# Editing a minibinder against a YbjN domain

The surface this binder covers is a patch of β-strands and neighboring loops on a YbjN domain-containing protein from Myxococcota. It mixes nonpolar side chains with charges of both signs. The binder is a helical miniprotein of 73 residues.

Target sequence: MNLLDTINRVATQNRWPLRQDANGEIRVEVGLQSGRTQVVTLAQGNDPEGDPIAYVWSVAGHISVARDLAAVMRFSLKLSYGCTAIKDDNVIVKHSLRLLGSDDHSFRKAMFFVARAADMLEAEAYGGADNN

Starting binder sequence: MSLFERLEREVRAIGPRDPNPYSPRGFRIALAFDRFFAENGASDETKREILERLGERPYARSAAQYVLEELSA

Modelled complex:
């Protein structure tokens, strides 16, 4: 299974624009039902046993703007896909998938619900301003 | 319309004040540069010309420079 080929198919089927940066990370502009969009990033790594993993993550906002990080942690509990985390200076929603055994449908759902969660978190935790 | 004029128009239409690559605006700017380089090549000379021409537009210079540096890494 090739991550880029999989995400190209998913993005094409959903009319989500895709680009790959110089680092090899894949970025996709996911369309939400509200008519808003949210950028999702995908990258490949390995789990501790060496199995290939896809990481799916999206930025909700800068950590300095978050009023209540405990509320961010409580928001995480509500998620079916993803969890909240801090990456560099940003609050993100992050999800992991095994590349072996995950199909296009699994990636579509993870990408969409991670994007939706990050967008929702931005609205709830940061006062609704779209800073992305 | 020249290729540079088309690129400038695309960047202006997006309206970037922040070249944040994790935002939809930053993503669209990067995508416009991807298409431009696919059509015209990504030589150092081409990158310099883009920075010079877009540098006359303060709102676009920071975004262009950030995106060009990311594409060169």
């Amino acid at each position: 299974m090739n991550l880029l080929d999989t995400i190209n198919r998913v993005a094409t089927q959903n009319r989500w624009p895709l680009r790959q940066d110089a680092n090899g990370e894949i970025r996709v502009e996911v369309g939400l039902q509200s008519g808003r969009t949210q950028v999702v990033t995908l990258a490949q790594g390995n789990d501790p046993e060496g199995d290939p993993i896809a990481y799916v993550w999206s930025v909700a906002g800068h950590i300095s703007v978050a009023r209540d990080l405990a509320a961010v942690m409580r928001f995480s509990l509500k998620l079916s896909y993803g969890c909240t985390a801090i990456k560099d200076d940003n609050v993100i929603v992050k999800h992991s998938l095994r590349l072996l055994g995950s199909d296009d449908h699994s990636f579509r759902k993870a990408m969409f619900f991670v994007a939706r969660a990050a967008d929702m978190l931005e609205a709830e935790a940061y006062g609704g301003a779209d800073n992305n | 319309m020249s290729l540079f004029e088309r690129l400038e128009r695309e960047v202006r239409a997006i309206g970037p004040r922040d070249p944040n690559p994790y935002s939809p605006r930053g993503f669209r700017i990067a995508l416009a540069f991807d298409r431009f380089f696919a059509e015209n090549g990504a030589s150092d000379e081409t990158k310099r010309e883009i920075l010079e021409r877009l540098g006359e537009r303060p709102y676009a210079r920071s975004a262009a420079q950030y995106v060009l540096e990311e594409l060169s890494a």

All structures and binding effects described here are computed, and nothing has been measured.

The target's strands present Arg19, Asp21, Arg27 and Glu29 alongside Val39 and Val59, while its loops contribute Pro17 and Asn132. At the start, the binder meets this surface mainly through helix 2, which carries Pro24, Phe27, Arg28, Ala30 and Asp34. Each candidate is made from, and compared with, the best design so far, called the reference.

## Candidate 1: V67Y

Problem: What happens when Val67, in binder helix 4, becomes tyrosine?

Solution: Predicted affinity rises, and Y67 enters the reference. Valine has no steady contact with the target, whereas the longer tyrosine just reaches target Arg19. Elsewhere, binder Glu70 gains a salt bridge to that arginine, and binder Tyr22 settles against target Arg27. These indirect gains may matter more than the new ring's light touch.

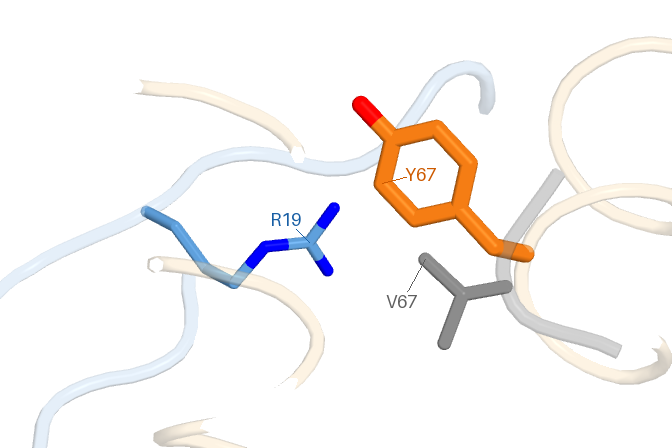
V67Y beside target Arg19, with the old side chain in gray, the new one in orange and target residues in blue. In every panel, a dashed line is a polar contact in that particular model; the description keeps to bonds found in a majority of the models.

## Candidate 2: L31D

Problem: How does aspartate fare in place of Leu31 in binder helix 2?

Solution: The edit is computed to be strongly unfavorable and is dropped. Leucine only grazes target Pro17, Leu18 and Arg19, yet with aspartate the binder cannot be placed reliably. A short, charged side chain may be costly to shield from water here, and aspartate also supports helices poorly.

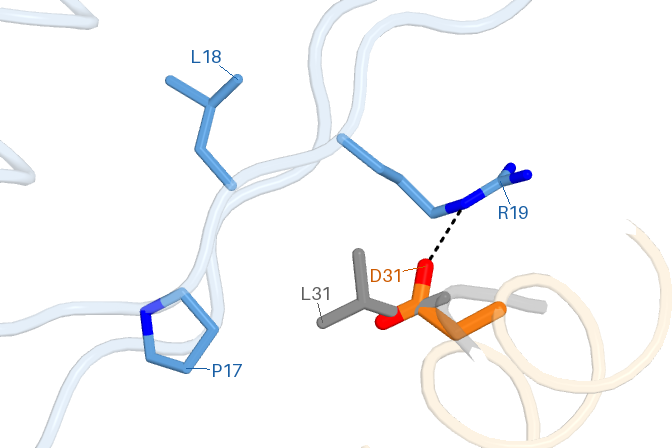
L31D with target Pro17, Leu18 and Arg19.

## Candidate 3: D34A

Problem: What follows from trimming Asp34, in binder helix 2, to alanine?

Solution: Predicted affinity falls sharply, so Asp34 stays. Its carboxylate forms a salt bridge with target Arg19, which a methyl group cannot do, and no dependable binding arrangement emerges. Since alanine generally suits helices, the missing charge pair is the likely cause.

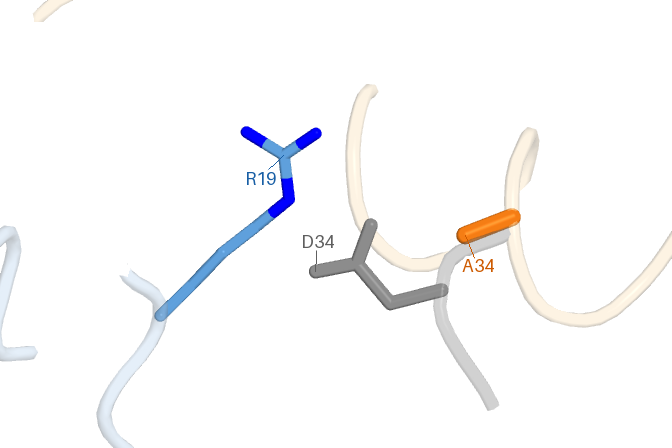
D34A next to target Arg19.

## Candidate 4: P21E, F27S and A73L

Problem: What is the effect of F27S in binder helix 2, together with the loop edits P21E and A73L?

Solution: The combination is computed to be highly unfavorable, and the reference stands. In the reference, binder Phe27 lies against target Pro17, Leu18, Arg19, Arg27, Val28, Glu29 and Val39. Binder Pro21 rests on target Arg27, and Ala73 brushes target Asn23. The candidate's position on the target is uncertain. Losing the broad aromatic ring is a plausible cause, but the edits are not tested separately.

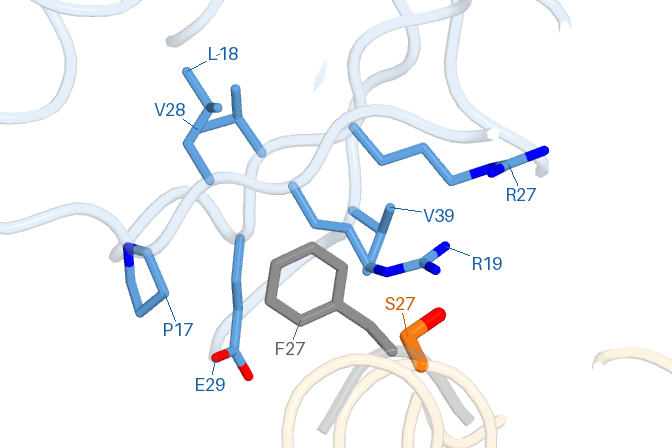
F27S, laid onto the reference pose, among target Pro17, Arg19, Arg27, Glu29 and Val39.

## Candidate 5: P24M, R28Y and L31Q

Problem: How does the binder respond to P24M, R28Y and L31Q, all in helix 2?

Solution: Predicted affinity falls steeply, and none of the edits is kept. Beforehand, binder Pro24 sits against target Val39, Arg28 pairs with target Glu29, and Leu31 skims the target from Pro17 to Arg19. Tyrosine cannot replace the salt bridge, but without a trustworthy model of the new complex, the loss cannot be assigned to one edit.

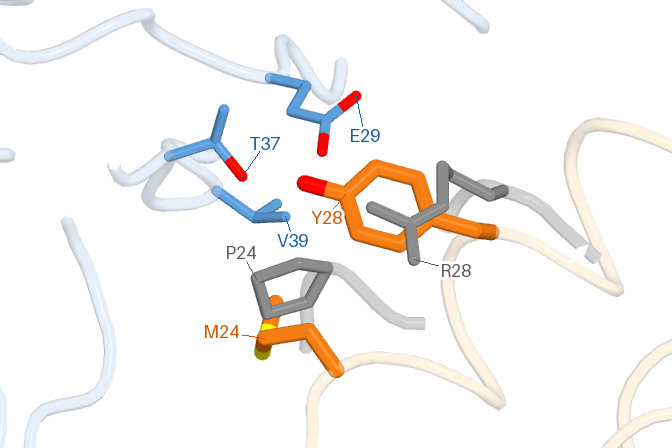
P24M and R28Y, laid onto the reference pose, with target Glu29, Thr37 and Val39.

## Candidate 6: A30I

Problem: What does isoleucine do in place of Ala30 in binder helix 2?

Solution: A30I is computed to be favorable and is carried forward. Both side chains touch target Arg19, but binder Leu31 and Asp34 now press against it too, and the backbone of binder Pro21 hydrogen-bonds to target Arg27. In exchange, target Arg27 loses its contact with binder Tyr22 and a salt bridge with Glu70, while binder Phe27 leaves target Val28. The larger hydrocarbon may fit better along the nonpolar stem of target Arg19.

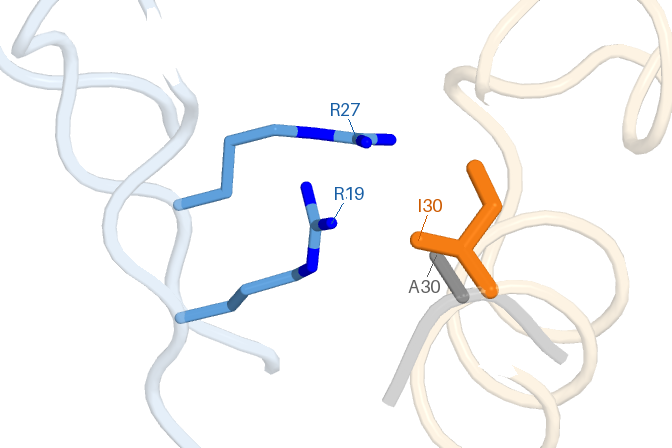
A30I with target Arg19 and Arg27.

## Candidate 7: P24T, R28Y and D34Y

Problem: What comes of combining P24T, R28Y and D34Y in binder helix 2?

Solution: A large fall in predicted affinity leaves the reference unchanged. The edits remove the charges behind two salt bridges, binder Arg28 to target Glu29 and binder Asp34 to target Arg19. They also replace the proline that meets target Val39 and Asn132. No reliable complex is predicted. The lost charges probably contribute, in line with D34A.

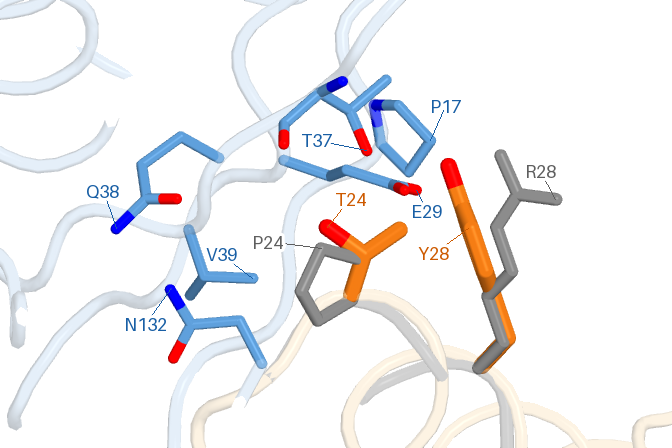
R28Y and P24T, laid onto the reference pose, near target Glu29, Thr37, Val39 and Asn132.

## Candidate 8: L31R, S43D and A73Q

Problem: How do L31R in helix 2 and the loop edits S43D and A73Q affect the binder?

Solution: Predicted affinity rises, and all three join the reference. Binder Arg31 keeps leucine's contact with target Arg19 and also reaches Pro17, suggesting that its long stem serves as a packing surface. Gln73 hydrogen-bonds to the backbone of target Asn23, where alanine has no lasting contact. Position 43 stays out of the interface, and binder Ser23 loses its contact with target Asn132. The gain belongs to the edits as a group.

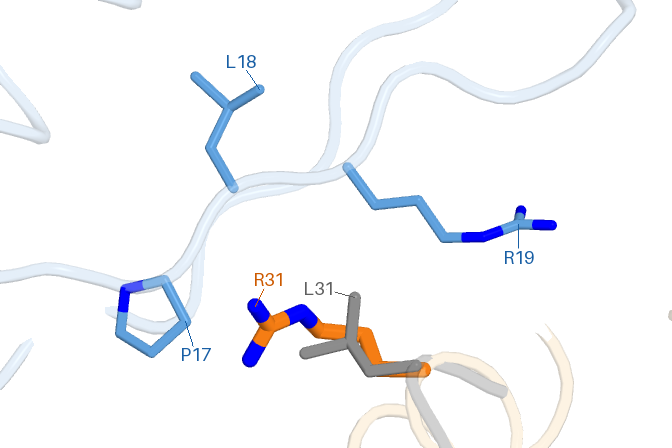
L31R beside target Pro17, Leu18 and Arg19.

## Candidate 9: V11T, R25K and R31K

Problem: What happens with V11T in binder helix 1, plus R25K and R31K in helix 2?

Solution: The set is computed to be unfavorable and is not retained. Binder Arg25 lies against target Asn132 and hydrogen-bonds to its backbone, whereas lysine hardly reaches it. Lys31 keeps the contact with target Arg19 but trades Pro17 for a hydrogen bond to the backbone of Leu18. Binder Ser23 regains target Asn132, and position 11 makes no steady contact in either form. With charge unchanged, arginine's reach and shape may matter, though threonine could also disturb the binder's fold.

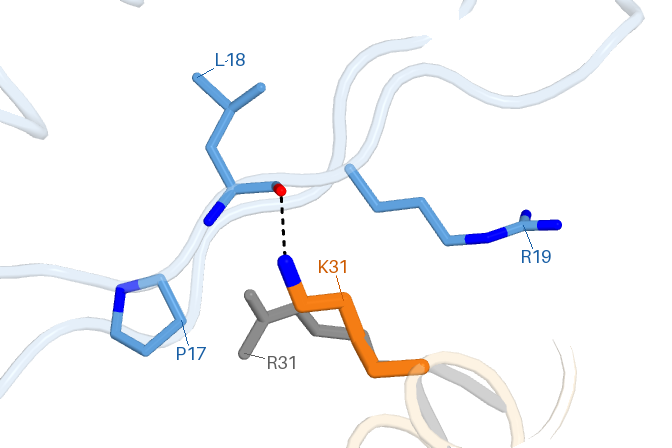
R31K with target Pro17, Leu18 and Arg19.

## Candidate 10: G26A, Q65R and Y66F

Problem: What results from G26A in binder helix 2, with Q65R and Y66F in helix 4?

Solution: Together they are computed to be favorable, making this candidate the reference. Phe66 still rests on target Asp21 and Arg27 but lacks tyrosine's hydrogen bonds to them. Positions 26 and 65 have no steady target contact before or after. Binder Asp34 and Glu70 lose packing against target Arg19 and Asp21, respectively, and Gln73 loses its bond to target Asn23. The contacts do not explain the gain, although alanine may steady the helix better than glycine.

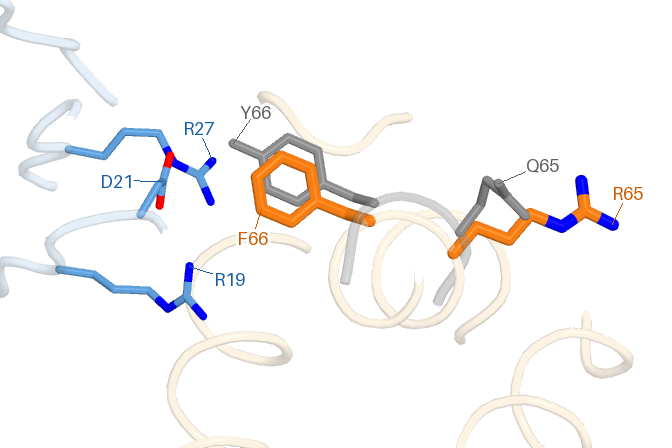
Y66F and Q65R with target Arg19, Asp21 and Arg27.

## Candidate 11: Y22F

Problem: What changes when Tyr22, in a binder loop, becomes phenylalanine?

Solution: Predicted affinity falls greatly, so tyrosine remains. It leans on target Val59, a contact phenylalanine could in principle preserve, yet the candidate has no convincing placement on the target. That contact does not explain why the hydroxyl matters. It might help hold the loop in shape.

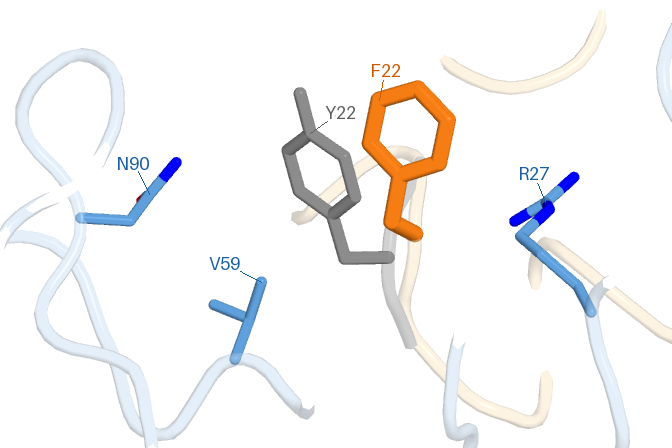
Y22F, laid onto the reference pose, with target Arg27, Val59 and Asn90.

## Candidate 12: F27S, R31M and F66Y

Problem: How does the binder fare with F27S and R31M in helix 2 and F66Y in helix 4?

Solution: This candidate is computed to be very unfavorable and is set aside. Ser27 offers a hydrogen bond to target Arg27 in place of phenylalanine's extensive packing. Met31 preserves the contacts with target Pro17 and Arg19. Tyr66 touches and hydrogen-bonds to target Asp21 but leaves Arg27, and binder Arg28 loses a hydrogen bond to target Thr37. The missing ring at position 27 is the likeliest cause, though it is not isolated here.

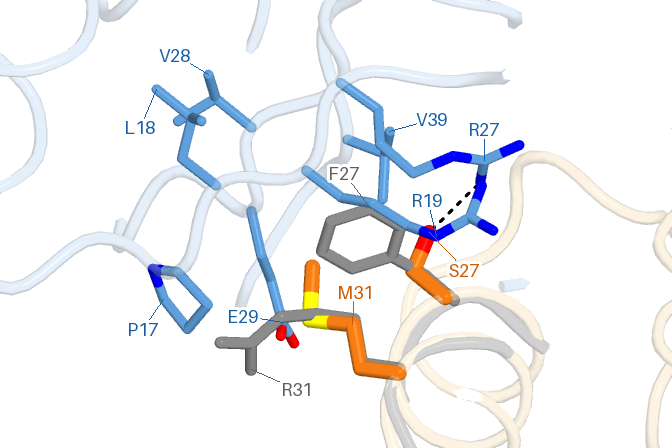
F27S and R31M among target Pro17, Arg19, Arg27, Glu29 and Val39.

## Candidate 13: D34W

Problem: What is the effect of tryptophan in place of Asp34 in binder helix 2?

Solution: Predicted affinity falls far below that of the reference, which keeps Asp34. The bulky, neutral ring cannot form the salt bridge to target Arg19, and the binding geometry becomes uncertain. Tryptophan can stack against arginine in other settings, but that does not appear to compensate here.

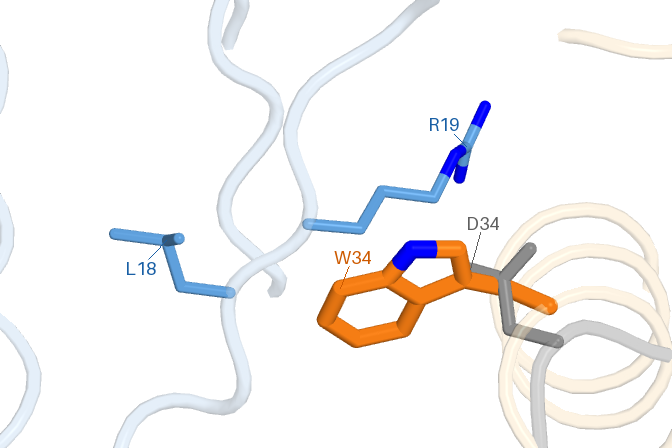
D34W beside target Leu18 and Arg19.

## Candidate 14: D34P

Problem: What does proline do at the same binder position?

Solution: D34P is computed to be strongly unfavorable and is discarded. The salt bridge to target Arg19 disappears, and proline makes no lasting target contact. Binder Arg31 gains a hydrogen bond to the backbone of target Leu18, which does not offset the loss. Proline may strain the helix, but every replacement tried here also removes the negative charge.

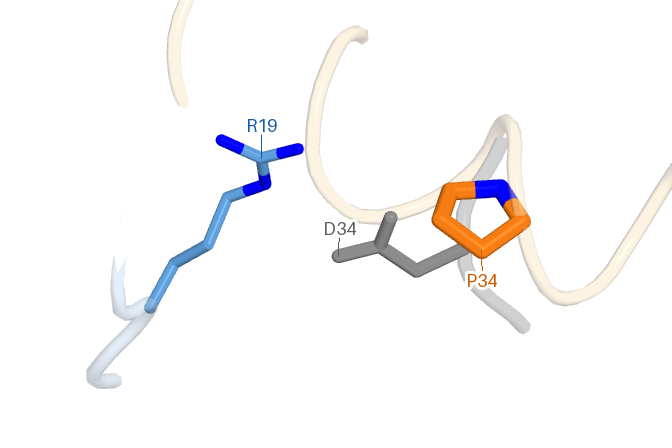
D34P next to target Arg19.

## Candidate 15: F27H

Problem: How does histidine compare with Phe27 in binder helix 2?

Solution: Predicted affinity falls sharply, and phenylalanine is retained. Histidine still meets target Arg27 and Val39 but loses Pro17, Leu18, Arg19 and Glu29. This single edit isolates the position and suggests that a smaller, more polar ring cannot cover the patch as well.

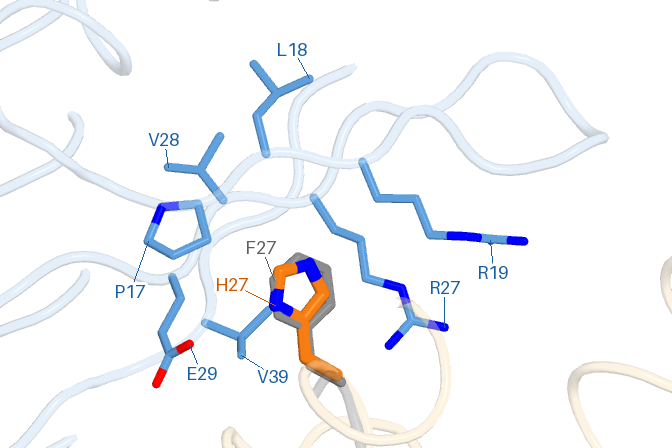
F27H among target Pro17, Leu18, Arg19, Arg27, Glu29 and Val39.

## Candidate 16: F27Y, I30E and F66I

Problem: What follows from F27Y and I30E in binder helix 2, with F66I in helix 4?

Solution: The trio is computed to be highly unfavorable, so the reference holds. The edits alter the central Phe27 ring, the Ile30 contact with target Arg19, and the Phe66 contact with target Asp21 and Arg27. The new complex is too uncertain to interpret. Burying a hydroxyl or carboxylate could be costly, as could losing the flat ring at position 66.

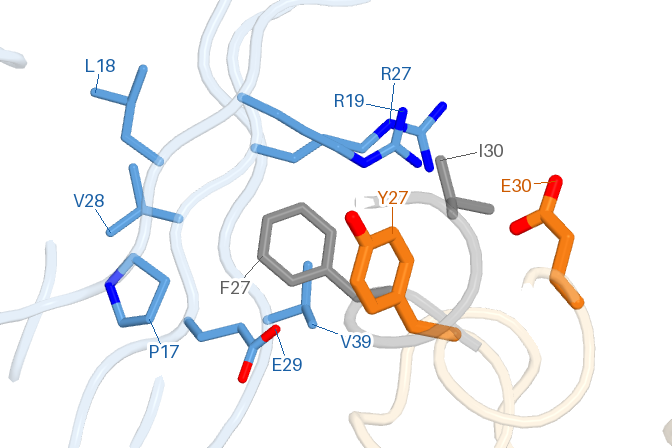
F27Y and I30E with target Pro17, Arg19, Arg27, Glu29 and Val39.

## The resulting design

Candidate 10 is the best overall, with predicted affinity far above that of the starting binder. It carries G26A, A30I, L31R, S43D, Q65R, Y66F, V67Y and A73Q.

Final binder sequence: MSLFERLEREVRAIGPRDPNPYSPRAFRIIRAFDRFFAENGADDETKREILERLGERPYARSAARFYLEELSQ

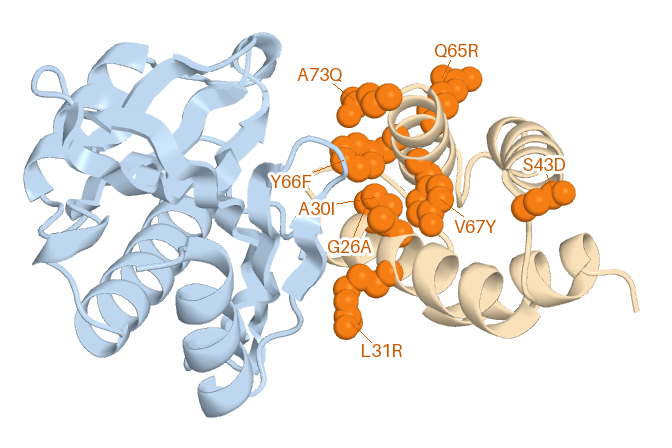
The final complex, with the target in pale blue, the binder in pale orange and side chains that differ from the start as orange spheres.

## What this target wants from a binder

The predictions favor a helix that lays Phe27 across the target's strands, with Asp34 paired to target Arg19. They also favor surrounding that arginine with binder Ile30 and Tyr67, and Glu70 gives it another salt bridge. Position 31 appears to suit a side chain with a sizable nonpolar stretch, such as leucine or arginine.

Around this center, the favored design keeps Tyr22 on target Val59, Pro24 on target Val39 and Asn132, Arg28 paired with target Glu29, and Phe66 against target Asp21 and Arg27. Of these, only Tyr22 is tested alone.

The predictions argue against a smaller or more polar side chain at binder position 27, loss of the acid at 34, aspartate at 31, and removal of the Tyr22 hydroxyl.